# Mutations in a nanobody designed against (2,3-dihydroxybenzoyl)adenylate synthase

The target is bacterial (2,3-dihydroxybenzoyl)adenylate synthase.

Target sequence: MINRGGEKISAEEVENLVYRLPQVSQVAAVAMPDPEPGERLCVYVVPQPDAAVTLDGIRASMDEAGVSRFKLPERLIVVDELPTTKVGKIDKKALRAALAAPHR

Starting nanobody, numbered sequentially along the chain: QVQLVESGGGLVQAGGTLKLSCAASGSISSLNSLAWYRQAPGKQRELVASIFSESVTWYADSVKGRFTISKDNAENTLYLRMNSLKPEDTAVYYCKALYNTPSSRDNYWGQGTQVTVSS

Computed backbone of the complex, before any changes:
């Protein structure tokens, strides 16, 4: 559950909607802190081979699915593969930690 | 446009160590993801390791504990340190950089460096 300005956004709900895009192979939704307000929604995506994924495309698809604009992702990070824990599950702790690092 | 040039490949005996380098013609600090891929004869190119940030990495199961991916933003260089090499690690190794903007996505590939591990 991602808390954003007092509204709760299910990570699973976001991930399921983003998976509907044919360009997406894997997705992980995580919260990142936003000092003014609450947490911001970030999606990490592994695209299908040779596919393009954009933040605007994701936001448009979710908007068409009826997701309120306040719940839409504000950041997209495209990666070659998602980090996994020792047991092979997606390591969301690592993904959240990467959002705390400065990006210049 | 970013150009990527790999180096450090060669012939090594099983159990040996190599360090691959990938020099970028531009700043790598703005790239979303950097990765090493490899392609053995008769096989498809496979992801070996990737690095999103200095603390967030991924490794294929076949190389975990033996290979270490790293980057040096000041030198615009990506590295792969390969320890305990096995004959099945024999392949051409490619550097890849993933860069995307709000309106585009660009993948940059190096030309590859050969790694041959003899038994």
């Amino acid at each position: 559950m991602i808390n954003r300005g007092g509204e709760k956004i299910s990570a699973e709900e976001v991930e399921n909607l983003v998976y509907r895009l044919p360009q997406v192979s894997q997705v992980a939704a995580v919260a990142m802190p936003d000092p003014e307000p609450g947490e911001r929604l970030c999606v990490y995506v592994v695209p299908q081979p040779d596919a393009a994924v954009t933040l605007d495309g994701i936001r448009a698809s979710m908007d068409e699915a009826g997701v309120s604009r306040f719940k839409l992702p504000e950041r997209l990070i495209v990666v070659d593969e998602l980090p996994t824990t020792k047991v092979g599950k997606i390591d969301k702790k690592a993904l959240r930690a990467a959002l705390a690092a400065p990006h210049r | 446009q970013v150009q990527l040039v790999e180096s450090g490949g060669g012939l090594v005996q099983a159990g040996g160590t190599l360090k691959l380098s990938c020099a970028a013609s531009g700043s790598i600090s703005s790239l979303n993801s950097l990765a090493w891929y490899r392609q053995a004869p008769g096989k498809q190119r496979e992801l070996v390791a990737s690095i999103f940030s200095e603390s967030v990495t991924w490794y294929a199961d076949s190389v975990k504990g033996r290979f270490t991916i790293s980057k040096d933003n000041a030198e615009n260089t990506l590295y792969l340190r390969m320890n305990s090499l096995k004959p099945e690690d024999t392949a051409v190794y490619y550097c890849k950089a993933l860069y995307n903007t709000p309106s585009s996505r660009d993948n940059y590939w190096g030309q590859g460096t050969q790694v041959t591990v003899s038994s």

All structures and binding outcomes described here are computed, and none has been measured.

## W58N and N100Q

Combining W58N in CDR2 with N100Q in CDR3 gives lower predicted affinity than the starting design. Originally, binder W58 rests against target E81, and binder N100 against target V78. The variant cannot be placed reliably on the target, so its new contacts are unknown and neither mutation can be singled out.

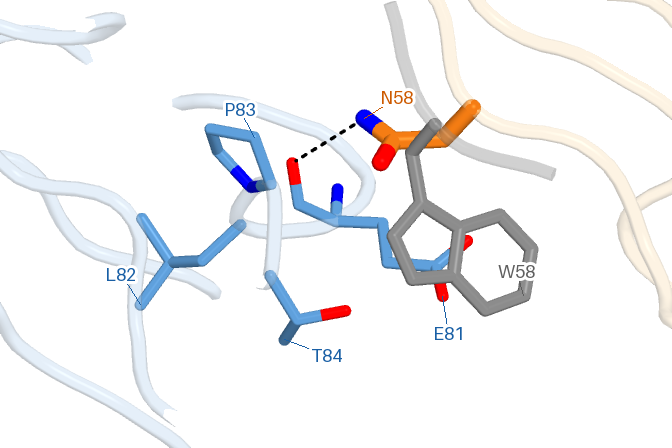
W58N near target E81 and P83, with the old side chain gray, the new one orange and the target's residues blue. Throughout, dashed lines are the polar contacts of just the one model drawn; the discussion ignores those that don't recur across predictions.

## W58K

On its own, W58K is predicted to be deleterious. Lysine might in principle pair with target E81, but no dependable pose emerges. A flexible chain may be a poor substitute for the broad tryptophan ring in this background, and the starting design remains the running best.

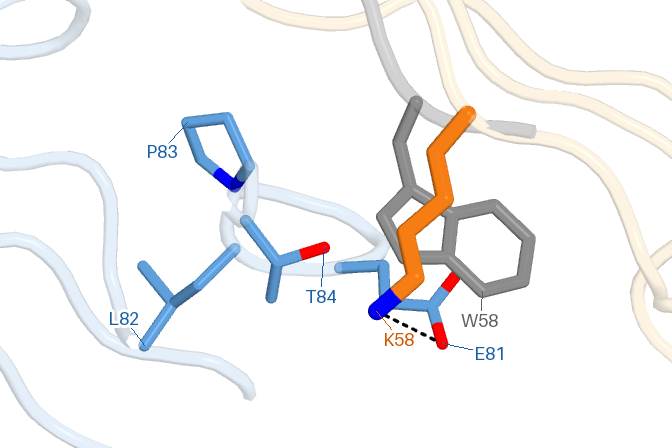
W58K beside target E81, L82, P83 and T84.

## K96S and R105S

Predicted binding is reduced when CDR3 takes both K96S and R105S. Binder K96 forms a salt bridge with target D80, while R105 hydrogen-bonds to the backbone of target V53 and lies against V78. Serine is short and uncharged, so either loss could matter, though the binding mode is too uncertain to tell.

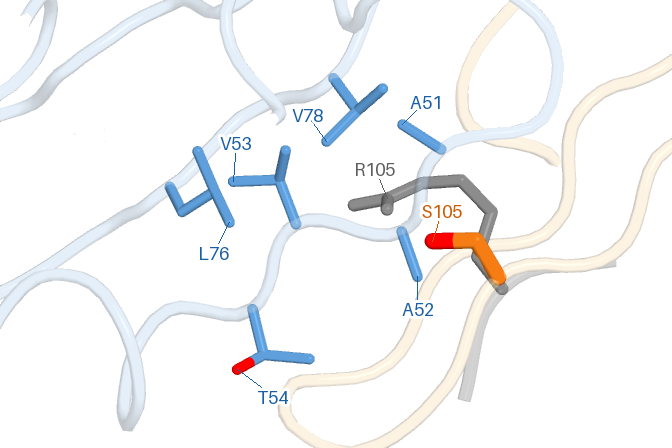
R105S near target V53 and V78, with the variant laid onto the earlier design's pose.

## F52Y and T57Q

The CDR2 pair F52Y and T57Q is expected to hurt. Binder F52 sits against target Y44, V79 and A98, whereas T57 only grazes P83. An added hydroxyl may suit that largely nonpolar patch poorly, but this is an inference, with a second mutation present and no reliable pose.

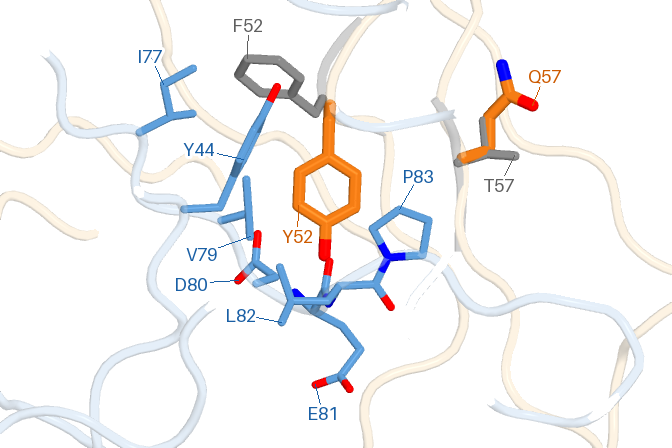
F52Y and T57Q with target Y44, V79 and P83, the variant superimposed on the earlier pose.

## N32Q and L98Y

With N32Q in CDR1 and L98Y in CDR3, the nanobody is expected to be a weaker binder. Its N32 only brushes target V78, while L98 nestles against V78 and V79. Tyrosine could be too bulky there, although the model settles on no arrangement that would confirm it.

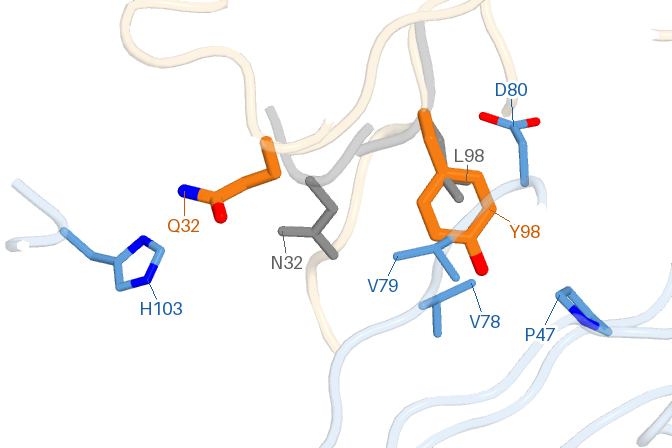
L98Y and N32Q near target V78 and V79, overlaid on the earlier pose.

## S33G, S53N and W58M

Predicted affinity is lower for S33G in CDR1 together with S53N and W58M in CDR2. Glycine removes the hydroxyl of binder S33, a hydrogen-bond partner of target D80. The other mutations alter a slight contact with target A98 and the packing on E81. Without a trustworthy pose, their contributions cannot be separated.

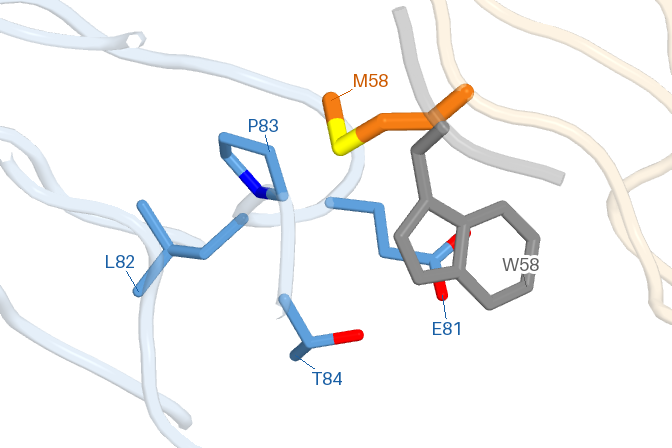
W58M alongside target E81, L82 and P83.

## L34T, F52L and N100D

Together, L34T, F52L and N100D are predicted to be deleterious. Binder L34, in CDR1, has no lasting target contact, but probably points inward and supports the fold. F52L shrinks the side chain facing target Y44, and N100D puts a charge beside nonpolar V78. The complex is poorly defined, leaving the cause open.

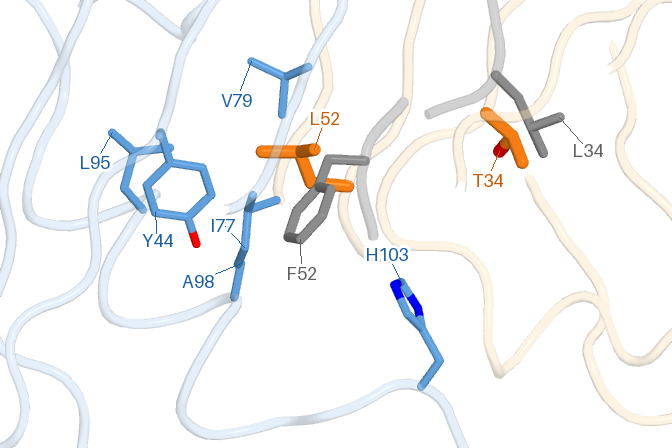
F52L and L34T with target Y44, V79 and A98.

## N100Q and R105Y

Predicted binding is greatly improved by N100Q with R105Y, and this variant becomes the running best. Where binder N100 only lay against target V78, Q100 hydrogen-bonds to the backbones of L76 and V78 and packs against I77 and V78. The extra methylene plausibly brings its amide within reach of the strand edge.

Binder Y105 trades arginine's hydrogen bond to the target V53 backbone for one to the A51 backbone, and its ring covers A52, V53 and V78. The gain belongs to the pair, since neither mutation is tested alone.

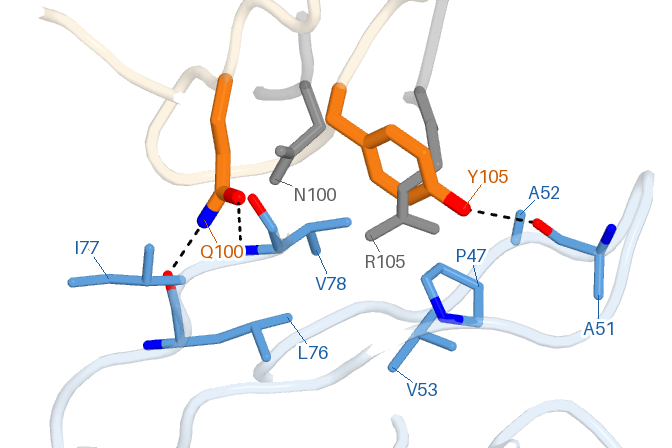
R105Y and N100Q against target A51, A52, V53, L76, I77 and V78.

## S50I

S50I, in CDR2, is expected to hurt and is dropped. Binder S50 lightly touches target D80 and E81, whereas isoleucine holds no steady contact. Binder P102 gains backbone hydrogen bonds with target L55 and D56, and Y37 gains packing on D80, but V56 leaves target P83 and Q100 leaves I77. The branched side chain may push the nanobody into a less favorable seating.

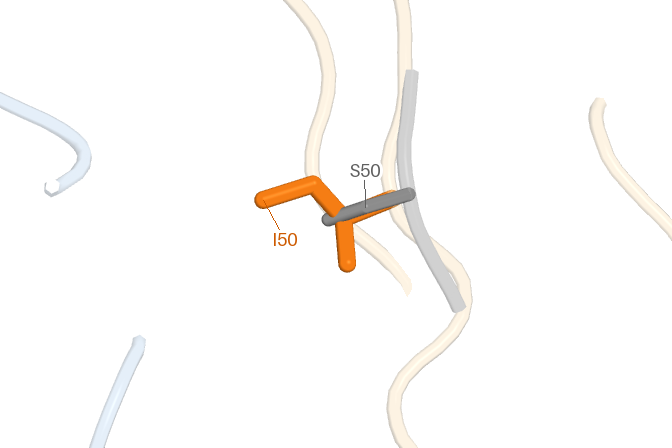
S50I, with the old binder laid onto the new pose and no target residue close enough to draw.

## S53A, T57R and Y105G

The combination of S53A, T57R and Y105G is predicted to be neutral, so the running best stands. Binder A53 now packs on target A98, R57 has no stable partner, and G105 gives up tyrosine's hydrogen bond and packing. Binder F52 loses target A98 and Q100 loses I77, while P102 gains backbone hydrogen bonds with target L55 and D56. The gains may offset the losses, and the tyrosine appears dispensable in this combination.

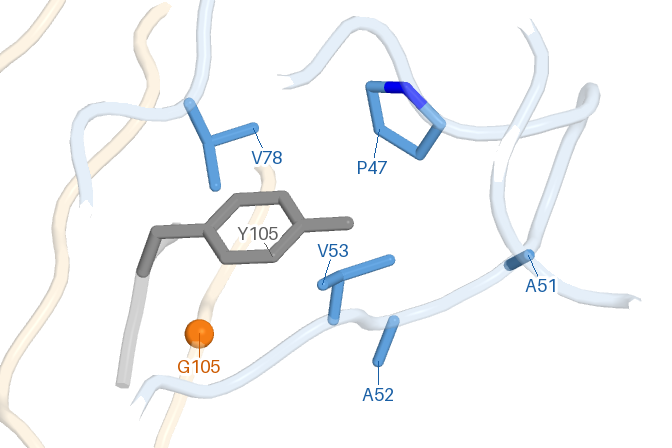
Y105G near target A51, A52, V53 and V78.

## W58N and L98I

Predicted binding is essentially unchanged by W58N with L98I, and neither is kept. Binder N58 still lies against target E81 and adds a hydrogen bond to its backbone, while I98 preserves the packing on V78 and V79. Binder N32 gains a hydrogen bond to the target V78 backbone, and Y105 loses A52. W58N accompanied a predicted loss earlier, so its effect seems to depend on the surrounding sequence.

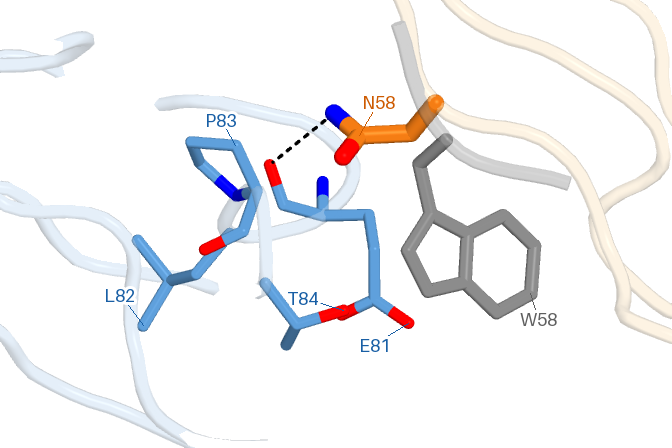
W58N next to target E81 and P83.

## S53N and L98E

Predicted affinity is far lower with S53N and L98E, and no credible pose remains. Binder S53 had only a marginal contact with target A98. L98E places a carboxylate against target V78 and V79, close to acidic D80, making it the likelier cause. However, S53N also appeared in an earlier unfavorable variant and cannot be cleared.

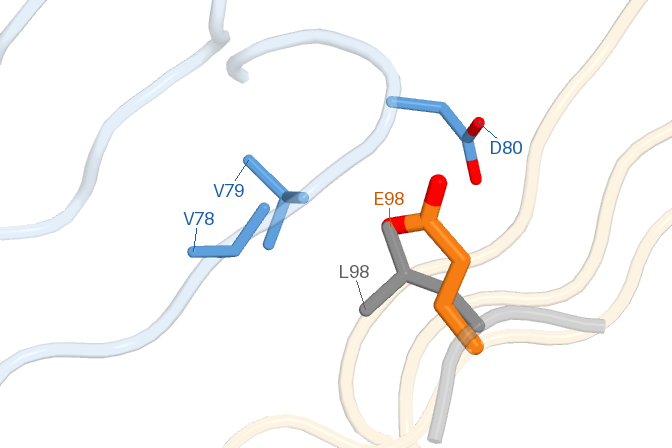
L98E facing target V78, V79 and D80, the variant placed on the earlier pose.

## S33T, F52L and Y105H

S33T, F52L and Y105H leave predicted affinity about the same and are not carried forward. Binder T33 keeps the hydrogen bond to target D80 and adds packing on V79. L52 retains target Y44 and A98 but loses V79, P83 and L95. H105 lies against target P47 and A52 and hydrogen-bonds to the V53 backbone, while binder P102 picks up target L55. These new contacts may compensate for the smaller side chain at 52.

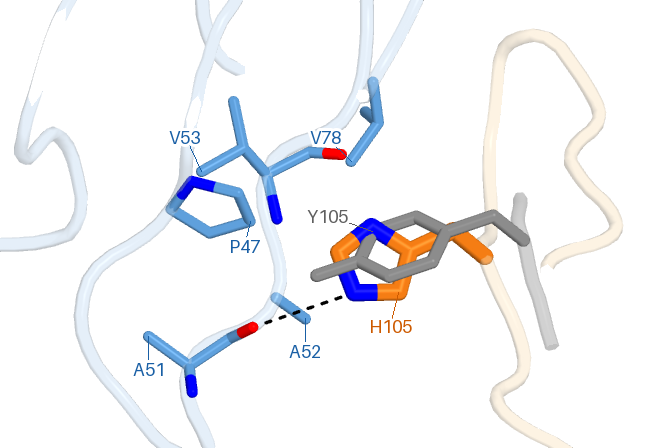
Y105H with target P47, A52 and V53.

## S50N and V56P

The variant carrying S50N and V56P in CDR2 is expected to be a weaker binder. Its N50 skims target D80 and E81 as serine did, and P56 meets target P83 and A94 as valine did. The contacts do not explain the result, though proline may strain the loop.

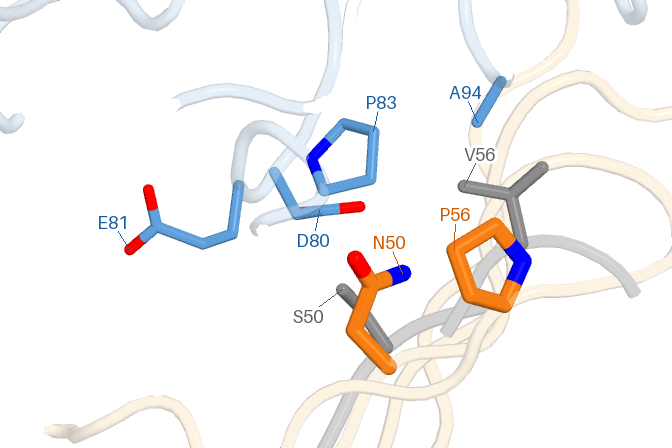
V56P and S50N near target D80, E81, P83 and A94.

## S30G

S30G, in CDR1, is predicted to be beneficial and joins the running best. Binder S30 had no steady contact, and glycine only grazes target H103. Elsewhere, binder S33 gains a hydrogen bond to the target D80 backbone and A35 packs on D80, although Y105 loses A52. Glycine's backbone freedom may let CDR1 settle more closely around the aspartate.

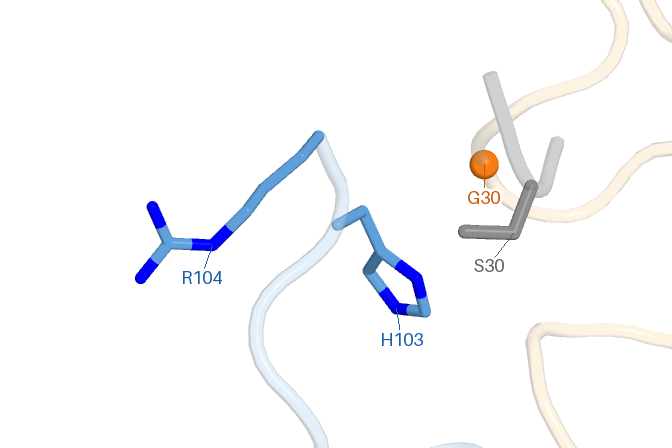
S30G near target H103 and R104.

## S53G, W58T and S104E

Predicted affinity is higher with S53G, W58T and S104E, and this variant becomes the running best. Binder T58 packs on both target E81 and P83, where tryptophan reached only E81. Neither G53 nor the CDR3 residue E104 holds a steady contact. Binder S33 gains packing on target V79, and Y105 loses its packing on V53. A compact threonine may fit this loop better, but no variant isolates it.

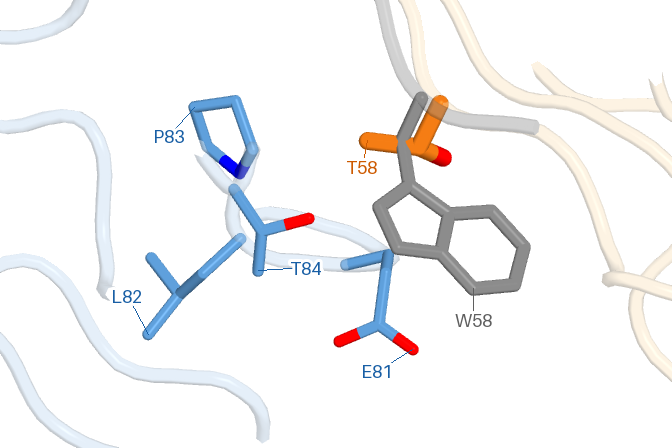
W58T against target E81 and P83.

## A35K

Predicted binding is sharply reduced by A35K in CDR1, and the model cannot position the variant with confidence. Binder A35 packs directly on target D80. Although lysine offers a complementary charge, it probably lacks room in a site already lined by binder S33, Y37 and K96.

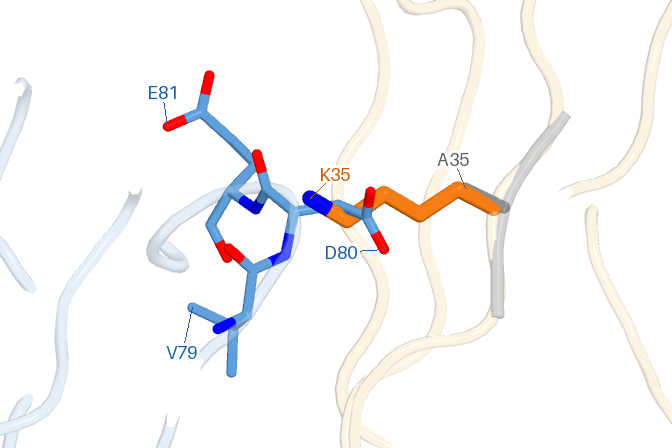
A35K by target V79, D80 and E81, the variant overlaid on the earlier pose.

## S50P, K96V and Y105H

S50P, K96V and Y105H together are predicted to be strongly deleterious, with no well-defined pose. Valine cannot form binder K96's salt bridge with target D80, and proline at 50 may distort the strand leading into CDR2. Binder Y105 had contacted target V53 and V78, but histidine was tolerated there in another combination, so the other mutations are more suspect.

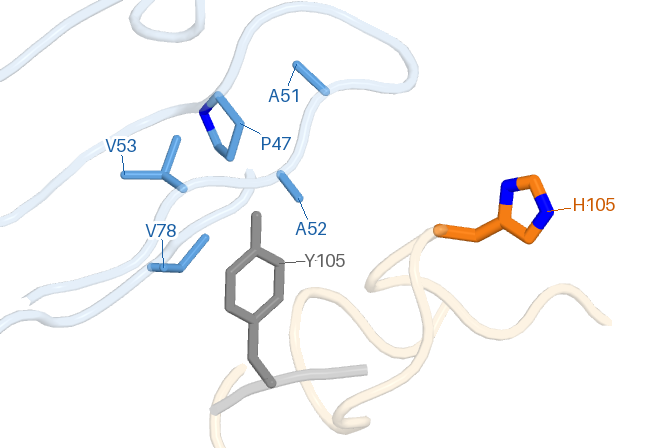
Y105H near target V53 and V78, the variant laid onto the earlier pose.

## The final design

The best design overall carries S30G, S53G, W58T, N100Q, S104E and R105Y. Its predicted affinity is far higher than that of the starting nanobody, and its interface is modelled with confidence.

Final sequence: QVQLVESGGGLVQAGGTLKLSCAASGSISGLNSLAWYRQAPGKQRELVASIFGESVTTYADSVKGRFTISKDNAENTLYLRMNSLKPEDTAVYYCKALYQTPSEYDNYWGQGTQVTVSS

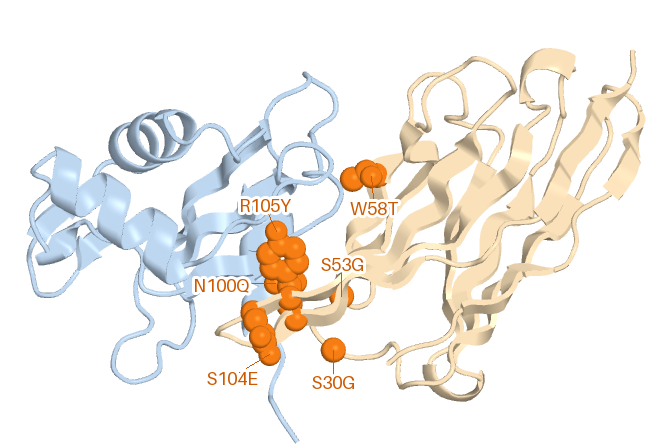
The whole final complex, with the target pale blue, the binder pale orange and side chains that differ from the start as orange spheres.

## What this target wants from a binder

The predictions favor a snug polar site around target D80, with hydrogen bonds from binder S33 and framework Y37, a salt bridge from K96, and packing from a small A35 and framework L47. Along the target's L76–V78 strand, they favor a backbone-binding glutamine at binder position 100 and an aliphatic side chain at 98. Tyrosine at 105 contacts target V53 and V78, although histidine and glycine are tolerated in some combinations.

In CDR2, the models favor a hydrophobic residue at 52 against target Y44, V79 and A98, with V56 and a compact T58 around P83. Glycine at binder position 30 is expected to help indirectly.

The predictions argue against lysine at binder positions 35 and 58 and isoleucine at 50, each tested alone. Less certainly, because other mutations came with them, they disfavor losing K96, acidic or bulky residues at 98, and proline at 50 or 56.